The target was a cystatin domain-containing protein with this sequence: MAGGWNLKEISSKLPEDVEKGFKEVTQHLVGASYEPVLYAGSQVVAGFNYMIICKQILSDKDATEHLVKLVINVFNEKWSIVDIDEIV

The starting binder was a nanobody, numbered sequentially along its chain: QVQLVESGGGLVQAGGSLRLSCAASERGRRPLAMGWFRQAPGKEREFVAAILRFNGYPDYADSVKGRFTISRDNNKNTISLQMNSLKPEDTAVYYCAAITRWYGEDFRDQFDHWGQGTQVTVSS

Backbone model:
Amino acid sequence: MAGGWNLKEISSKLPEDVEKGFKEVTQHLVGASYEPVLYAGSQVVAGFNYMIICKQILSDKDATEHLVKLVINVFNEKWSIVDIDEIV
Amino acid sequence: QVQLVESGGGLVQAGGSLRLSCAASERGRRPLAMGWFRQAPGKEREFVAAILRFNGYPDYADSVKGRFTISRDNNKNTISLQMNSLKPEDTAVYYCAAITRWYGEDFRDQFDHWGQGTQVTVSS
Repeated sequence: MAGGWNLKEISSKLPEDVEKGFKEVTQHLVGASYEPVLYAGSQVVAGFNYMIICKQILSDKDATEHLVKLVINVFNEKWSIVDIDEIV
Repeated sequence: QVQLVESGGGLVQAGGSLRLSCAASERGRRPLAMGWFRQAPGKEREFVAAILRFNGYPDYADSVKGRFTISRDNNKNTISLQMNSLKPEDTAVYYCAAITRWYGEDFRDQFDHWGQGTQVTVSS
């Protein structure tokens, strides 16, 4: 059963371990790049979820930009993306 | 947990068309991608087509490009596969599949949920 979101450490900068996980799961994605804007919080699950607000820049002709909510998970030292939702 | 339910399989003559549908349950994590694999008797399961949830970008196996079209309908948790110009070699069980967790690798290897399959048979 997932716990609630802990929002007490909101920051413009990712924690070091979260930044490493973010880079691991995003740096080789095709079709877009992701630039973190805000570390929003954490959630206890099987491991941890982390919520990161990102600028998404598409690889189209216009370099279309979106603001997205990205949720990444770490479990047994393995990082994954578990949600991406467009904000604007 | 995501559950996937396929429909639309059947028997069709070569040159004909079929439309498959797959619905993902609303329980659990929303899929990051949904798609189709197929397995013919005596062969390994192979990728057919997939679409990403958030931008609708389709990807196709070379063997079906120009003949098959994957789409999302108005319900984001439902996809369809329009199969035109069917050939006997398209005969297979077609499985709906979903990605709910992405590890930053080639997405075709990251499907983690599977439907039970629907039979498509193309007679000559």

All structures, and all verdicts on whether binding rose, fell or held, were computed rather than measured.

The first round tested W102F/Y103I in the binder's CDR3 loop. W102 lay against target L29 and shared a backbone-to-backbone hydrogen bond with target I81, while Y103 rested on target K78, W79 and S80. The resulting nanobody was predicted to bind about as tightly as the starting design, which remained the incumbent. F102 kept both interactions and added packing against target I81, whereas I103 only grazed the target. Binder Y57 also reached target D60. A smaller aromatic ring appeared able to serve at 102.

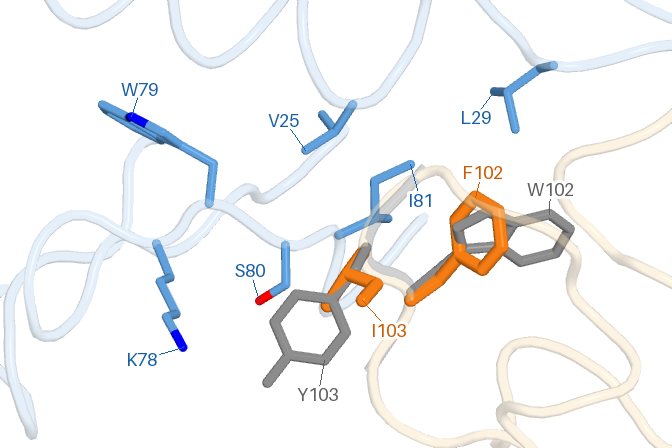
W102F/Y103I, with old side chains in gray, new ones in orange, and target V25, L29 and K78 to I81 in blue. Throughout, dashed lines are the polar contacts of just the one model drawn; the text counts only contacts that most of the models share.

Round 2 tried R101L/G104N, also in CDR3. R101 hydrogen-bonded to target N73 and S80 and lay against S80 and V82; G104 skimmed target V25 and H28. The takeaway from the prediction was that binding deteriorated. L101 retained only the V82 contact, which binder R29 lost. N104 met target E24 and hydrogen-bonded to H28, and other contacts appeared, but these apparently could not replace the arginine's hydrogen bonds.

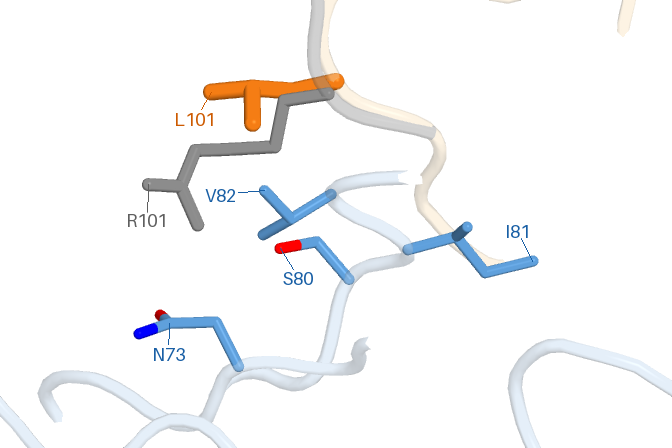
R101L beside target N73, S80, I81 and V82.

Round 3 introduced R30Y/R53S. R30, in CDR1, formed a salt bridge with target D85. R53, in CDR2, bridged to target D83 and D85 and hydrogen-bonded to the backbone of I84. In the modelled complex, the variant bound less favorably than the incumbent. Neither new residue held a lasting contact, suggesting that neutral side chains were a poor match for this acidic stretch of strand.

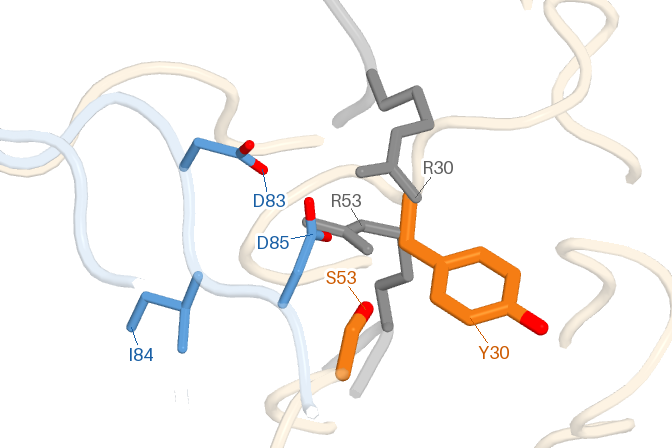
R30Y/R53S beside target D83, I84 and D85.

In round 4, R53H/Y103K replaced the arginine facing target D83 to D85 and the tyrosine covering target K78 to S80. The variant lost predicted affinity. H53 merely brushed target I84, and K103 made only glancing contacts. Histidine is shorter than arginine and mostly uncharged at neutral pH, which could explain the missing salt bridges, though lost packing at 103 may also have mattered.

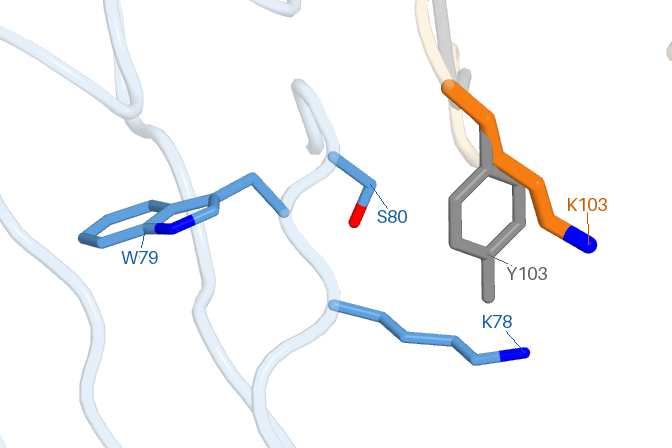
Y103K beside target K78, W79 and S80.

Round 5 tested Y103L/G104L, changing the tyrosine on target K78 to S80 and the glycine near target V25 and H28. The computed interaction lost much of its strength against the incumbent. The variant could not be placed reliably on the target, so no contacts could explain the loss. Leucine is bulkier than glycine and allows fewer backbone conformations, so distortion of the loop was one possibility.

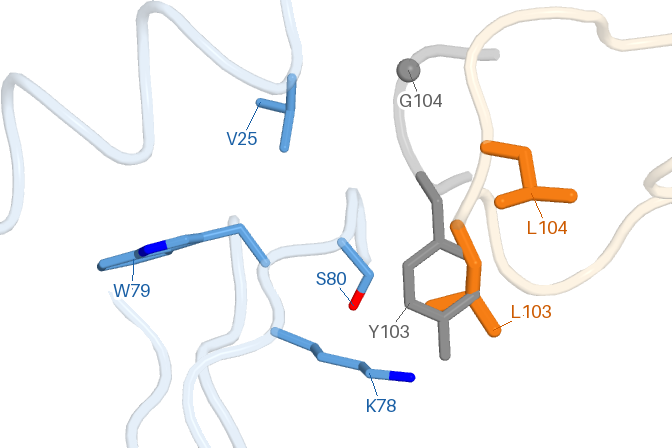
Y103L/G104L with target V25, K78, W79 and S80.

Round 6 made R101S/W102S, where R101 had engaged target N73, S80 and V82, and W102 target L29 and I81. Predicted binding worsened sharply, and no dependable binding arrangement emerged. Two small serines probably lacked the reach and nonpolar surface to anchor CDR3.

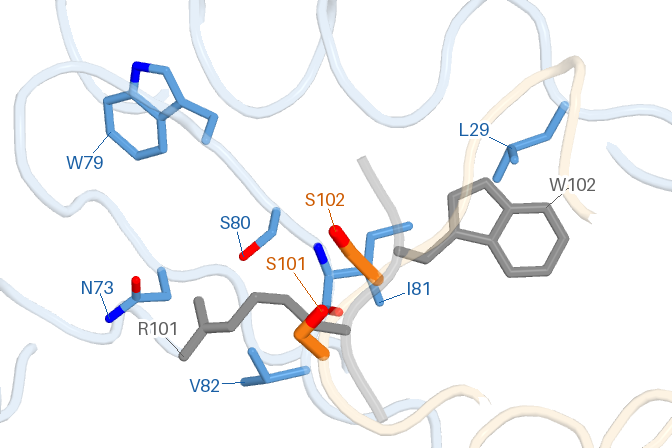
R101S/W102S laid onto the earlier design's pose, with target L29, N73 and W79 to V82.

Round 7 applied R30I/R53Y to the two arginines paired with the target's aspartates, D83 and D85. The result was predicted to be a looser binder than the incumbent. Neither replacement settled against the target, although binder R29 gained a hydrogen bond to the backbone of target V82 and binder Y57 met target V30. As with serine, tyrosine at 53 seemed unable to stand in for a positive charge.

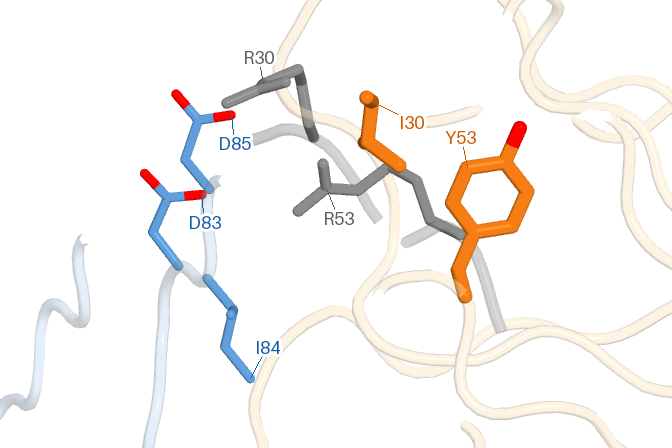
R30I/R53Y beside target D83, I84 and D85.

Round 8 combined R53F/R101L, altering the salt-bridge partner of target D83 and D85 and the hydrogen-bond partner of target N73 and S80. The computed verdict was that binding deteriorated greatly. F53 found no stable partner, and L101 only skimmed target I81. Binder Y57 and F107 picked up target V30, but this was presumably little compensation for losing polar anchors in two loops.

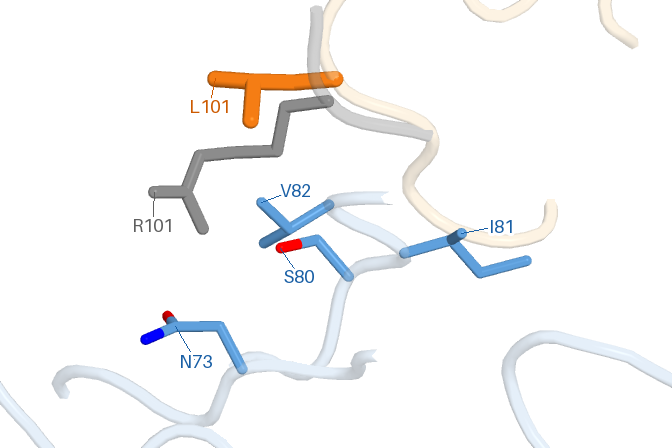
R101L with target N73, S80, I81 and V82.

Round 9 tested P58I/D109S, in CDR2 and CDR3 respectively, where neither original residue made a persistent target contact. In the modelled complex, the variant bound more favorably than the incumbent and took its place. The new residues also stayed off the target, but binder Y57, next to I58, now lay against target V30. Removing proline may have let CDR2 settle differently, though the contacts did not reveal which edit helped, and the same Y57 contact had appeared in variants that fared worse.

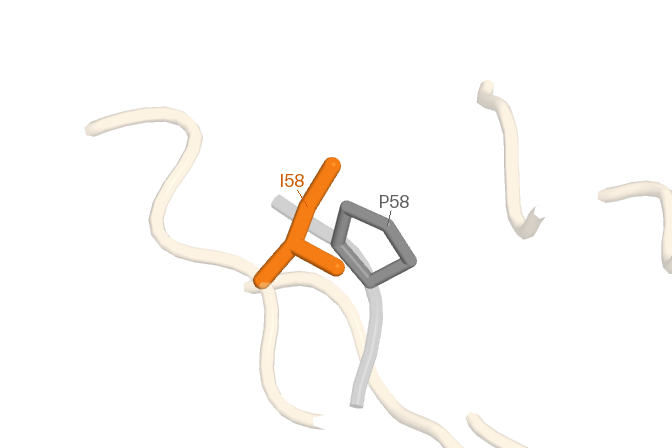
P58I, with no target residue near enough to be drawn.

Round 10 added F54W/Y103L to this new incumbent. F54, in CDR2, sat against target L29, Y34 and I84, with a backbone hydrogen bond to target Q56; Y103 touched target K78 and S80. The variant lost a great deal of predicted affinity. W54 kept target L29 and I84 and hydrogen-bonded to Y34, while L103 retained only S80. Binder N55 also lost its packing against target G31. The larger ring may have displaced CDR2 while leucine covered less of the strand.

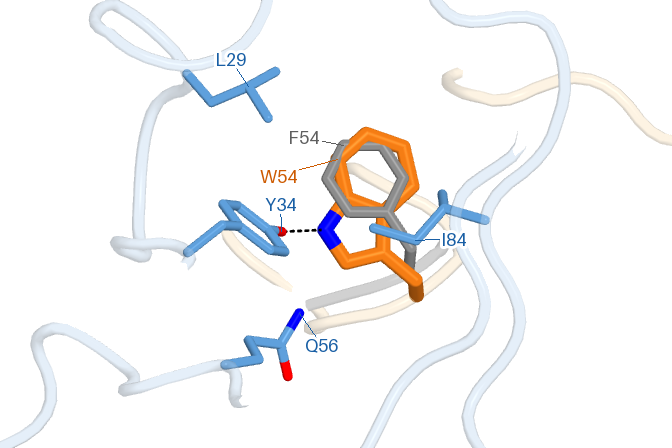
F54W among target L29, Y34, Q56 and I84.

Round 11 turned to CDR1 with R29V/L32V. R29 leaned on target V82, and L32 on target I81 and D83. The modelled interaction was far weaker than the incumbent's. V29 held no regular contact, V32 kept only D83, and binder F54 lost its backbone hydrogen bond to target Q56. Valine, short and branched close to the backbone, probably could not span the same gaps.

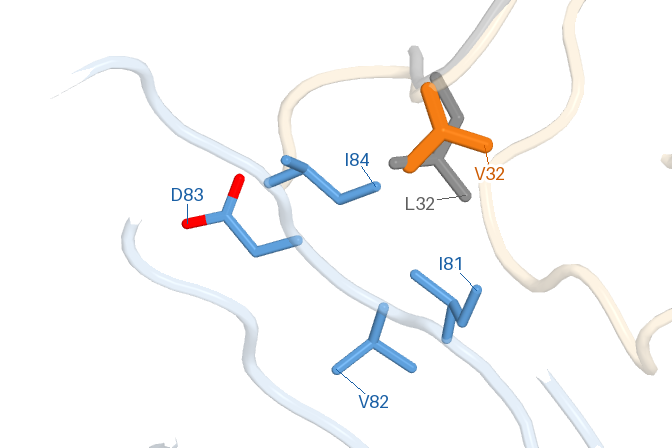
L32V beside target I81 to I84.

Round 12 tried N55D/G104P. N55, in CDR2, hydrogen-bonded to the backbone of target V30 and touched G31, while G104 only brushed target E24, V25 and H28. Predicted binding improved, and both edits were carried forward. D55 kept the G31 contact without the hydrogen bond, and P104 rested against the target helix at E24 and V25. Binder L32 gained target V82, binder W102 gained packing with target I81, and binder E105 formed a salt bridge with target K78, although binder Y57 and R101 slipped off target G31 and V82 respectively. Proline may have stiffened CDR3 in a suitable shape while offering a compact surface to the helix, but its effect was not separated from that of D55.

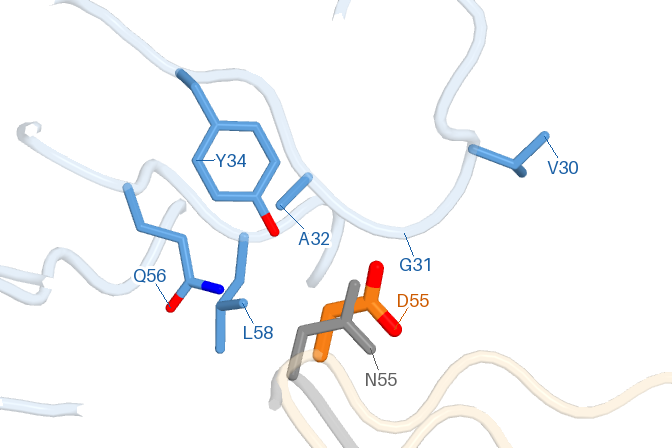
N55D near target V30, G31, A32, Y34, Q56 and L58.

Round 13 introduced L52I/F107L, at CDR2 and CDR3 positions that had no sustained contact with the target. The resulting nanobody was predicted to be a tighter binder and became the incumbent. Neither new side chain engaged the target, yet binder Y57 regained target G31 and binder R101 regained target V82. The benefit was probably indirect, perhaps through altered packing that supported the two loops.

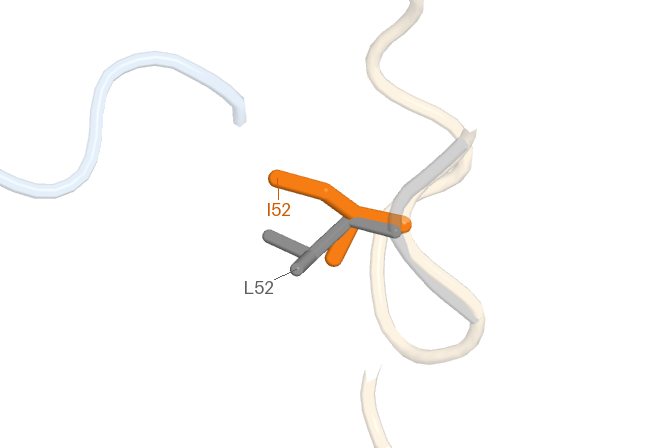
L52I, with no target residue near enough to be drawn.

Round 14 tested D55Y/Y57I in CDR2. D55 touched G31 in a target loop, and Y57 covered both V30 and G31. The takeaway was a steep deterioration in predicted binding. Y55 met target L58 instead, I57 kept only V30, and binder F54 lost its backbone hydrogen bond to target Q56. Adding a ring at one position and removing one at the other may have spoiled the close approach that the target's glycine allowed.

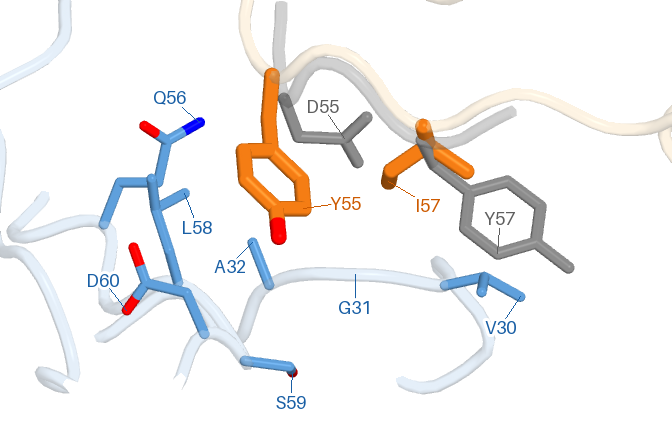
D55Y/Y57I near target V30 to A32, Q56 and L58 to D60.

Round 15 made R30Y/L32I in CDR1, where R30 paired with target D85 and L32 spanned target I81, V82 and D83. In the computed complex, this variant bound less favorably than the incumbent. Y30 had no consistent partner, and I32 touched only D83. Isoleucine thus behaved like valine at 32, hinting that leucine's shape mattered, although the lost salt bridge could equally have caused the decline.

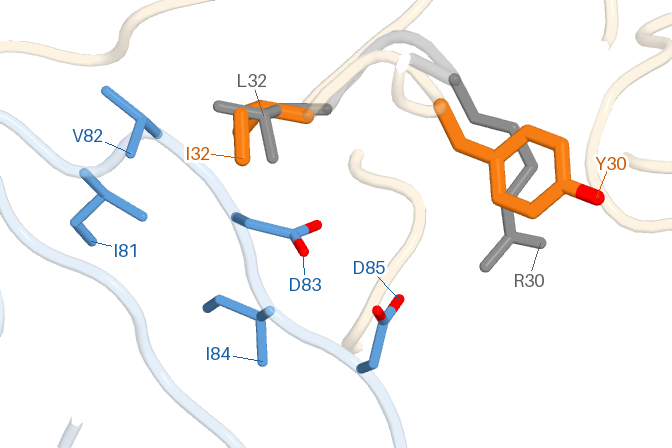
R30Y/L32I along target I81 to D85.

In round 16, D55T/R101T changed the aspartate on target G31 and the arginine engaging target N73, S80 and V82. The variant lost affinity in the prediction. T55 shifted to target L58, and T101 only grazed the strand, without the former hydrogen bonds. Packing also disappeared between binder R29 and target D83, and between binder W102 and target I81. Threonine can form hydrogen bonds, but was probably too short to reach the arginine's partners.

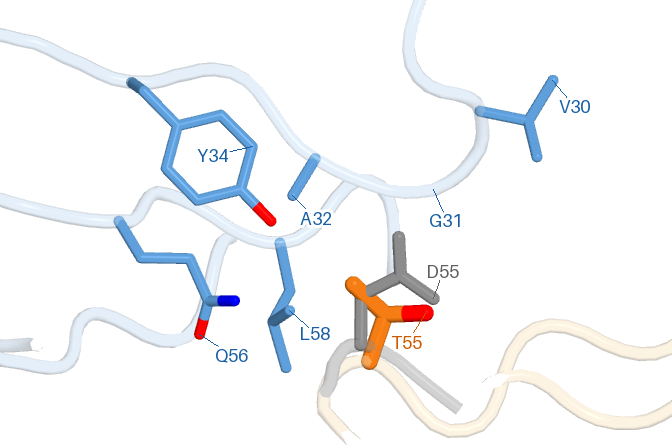
D55T near target V30, G31, A32, Y34, Q56 and L58.

Round 17 tried F54G/Y103W. F54 now lay against target I84 and made its backbone hydrogen bond to target Q56, while Y103 rested on target K78 and S80. The predicted interaction lost considerable strength against the incumbent. G54 scarcely reached Q56, and binder R29 lost its packing with target D83, whereas W103 covered target K78, W79 and S80. Removal of the phenylalanine ring seemed the likelier cause, though neither edit was tested alone.

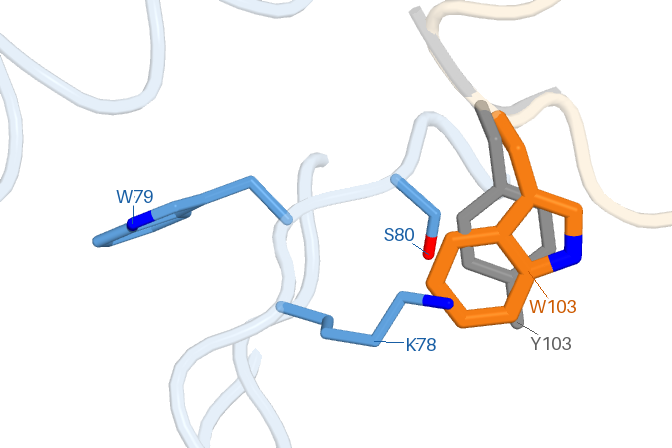
Y103W beside target K78, W79 and S80.

Round 18 tested W102N/Y103N. W102 nestled against target L29 and I81, with its backbone bonded to that of I81, and Y103 touched target K78 and S80. Computed binding worsened greatly, and no trustworthy placement on the target was found. Two small polar amides probably could not replace the broad packing surface of the aromatic pair.

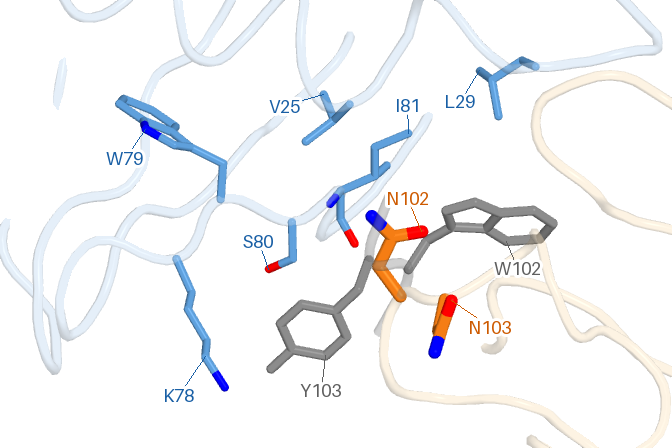
W102N/Y103N with target V25, L29 and K78 to I81.

The best design overall was the incumbent from round 13, which carried L52I/N55D/P58I/G104P/F107L/D109S. Its interface was modelled with confidence, and it was predicted to bind far better than the starting nanobody.

Its sequence was: QVQLVESGGGLVQAGGSLRLSCAASERGRRPLAMGWFRQAPGKEREFVAAIIRFDGYIDYADSVKGRFTISRDNNKNTISLQMNSLKPEDTAVYYCAAITRWYPEDLRSQFDHWGQGTQVTVSS

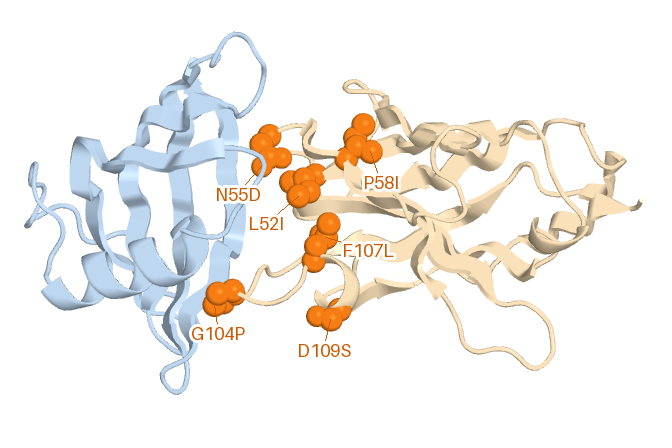
The whole final complex, with the target in pale blue, the binder in pale orange, and side chains that differ from the start as orange spheres.

The predictions favored a binder that gripped the target strand from K78 to D85 with both charged and nonpolar groups. Binder R29, R30 and R53 supplied long, positive side chains for target D83 and D85, and binder R101 reached target N73 and S80 with hydrogen bonds. Leucine at binder position 32 covered target I81 to D83, and phenylalanine at 54 met target I84. An aromatic residue at 102 suited target L29 and I81, while tyrosine at 103 covered target K78 and S80, although isoleucine was tolerated there alongside F102. Around this core, binder D55 and Y57 fitted the target loop at V30 and G31, and binder P104 met the helix at E24 and V25.

The predictions disfavored variants that replaced the interface arginines, put β-branched residues at 32, changed the size of the residue at 54, or gave 102 a small polar side chain. Because edits came in pairs, these preferences for single positions remained inferences. Predicted gains came from keeping the core intact while adjusting its rim and the loop residues that supported it.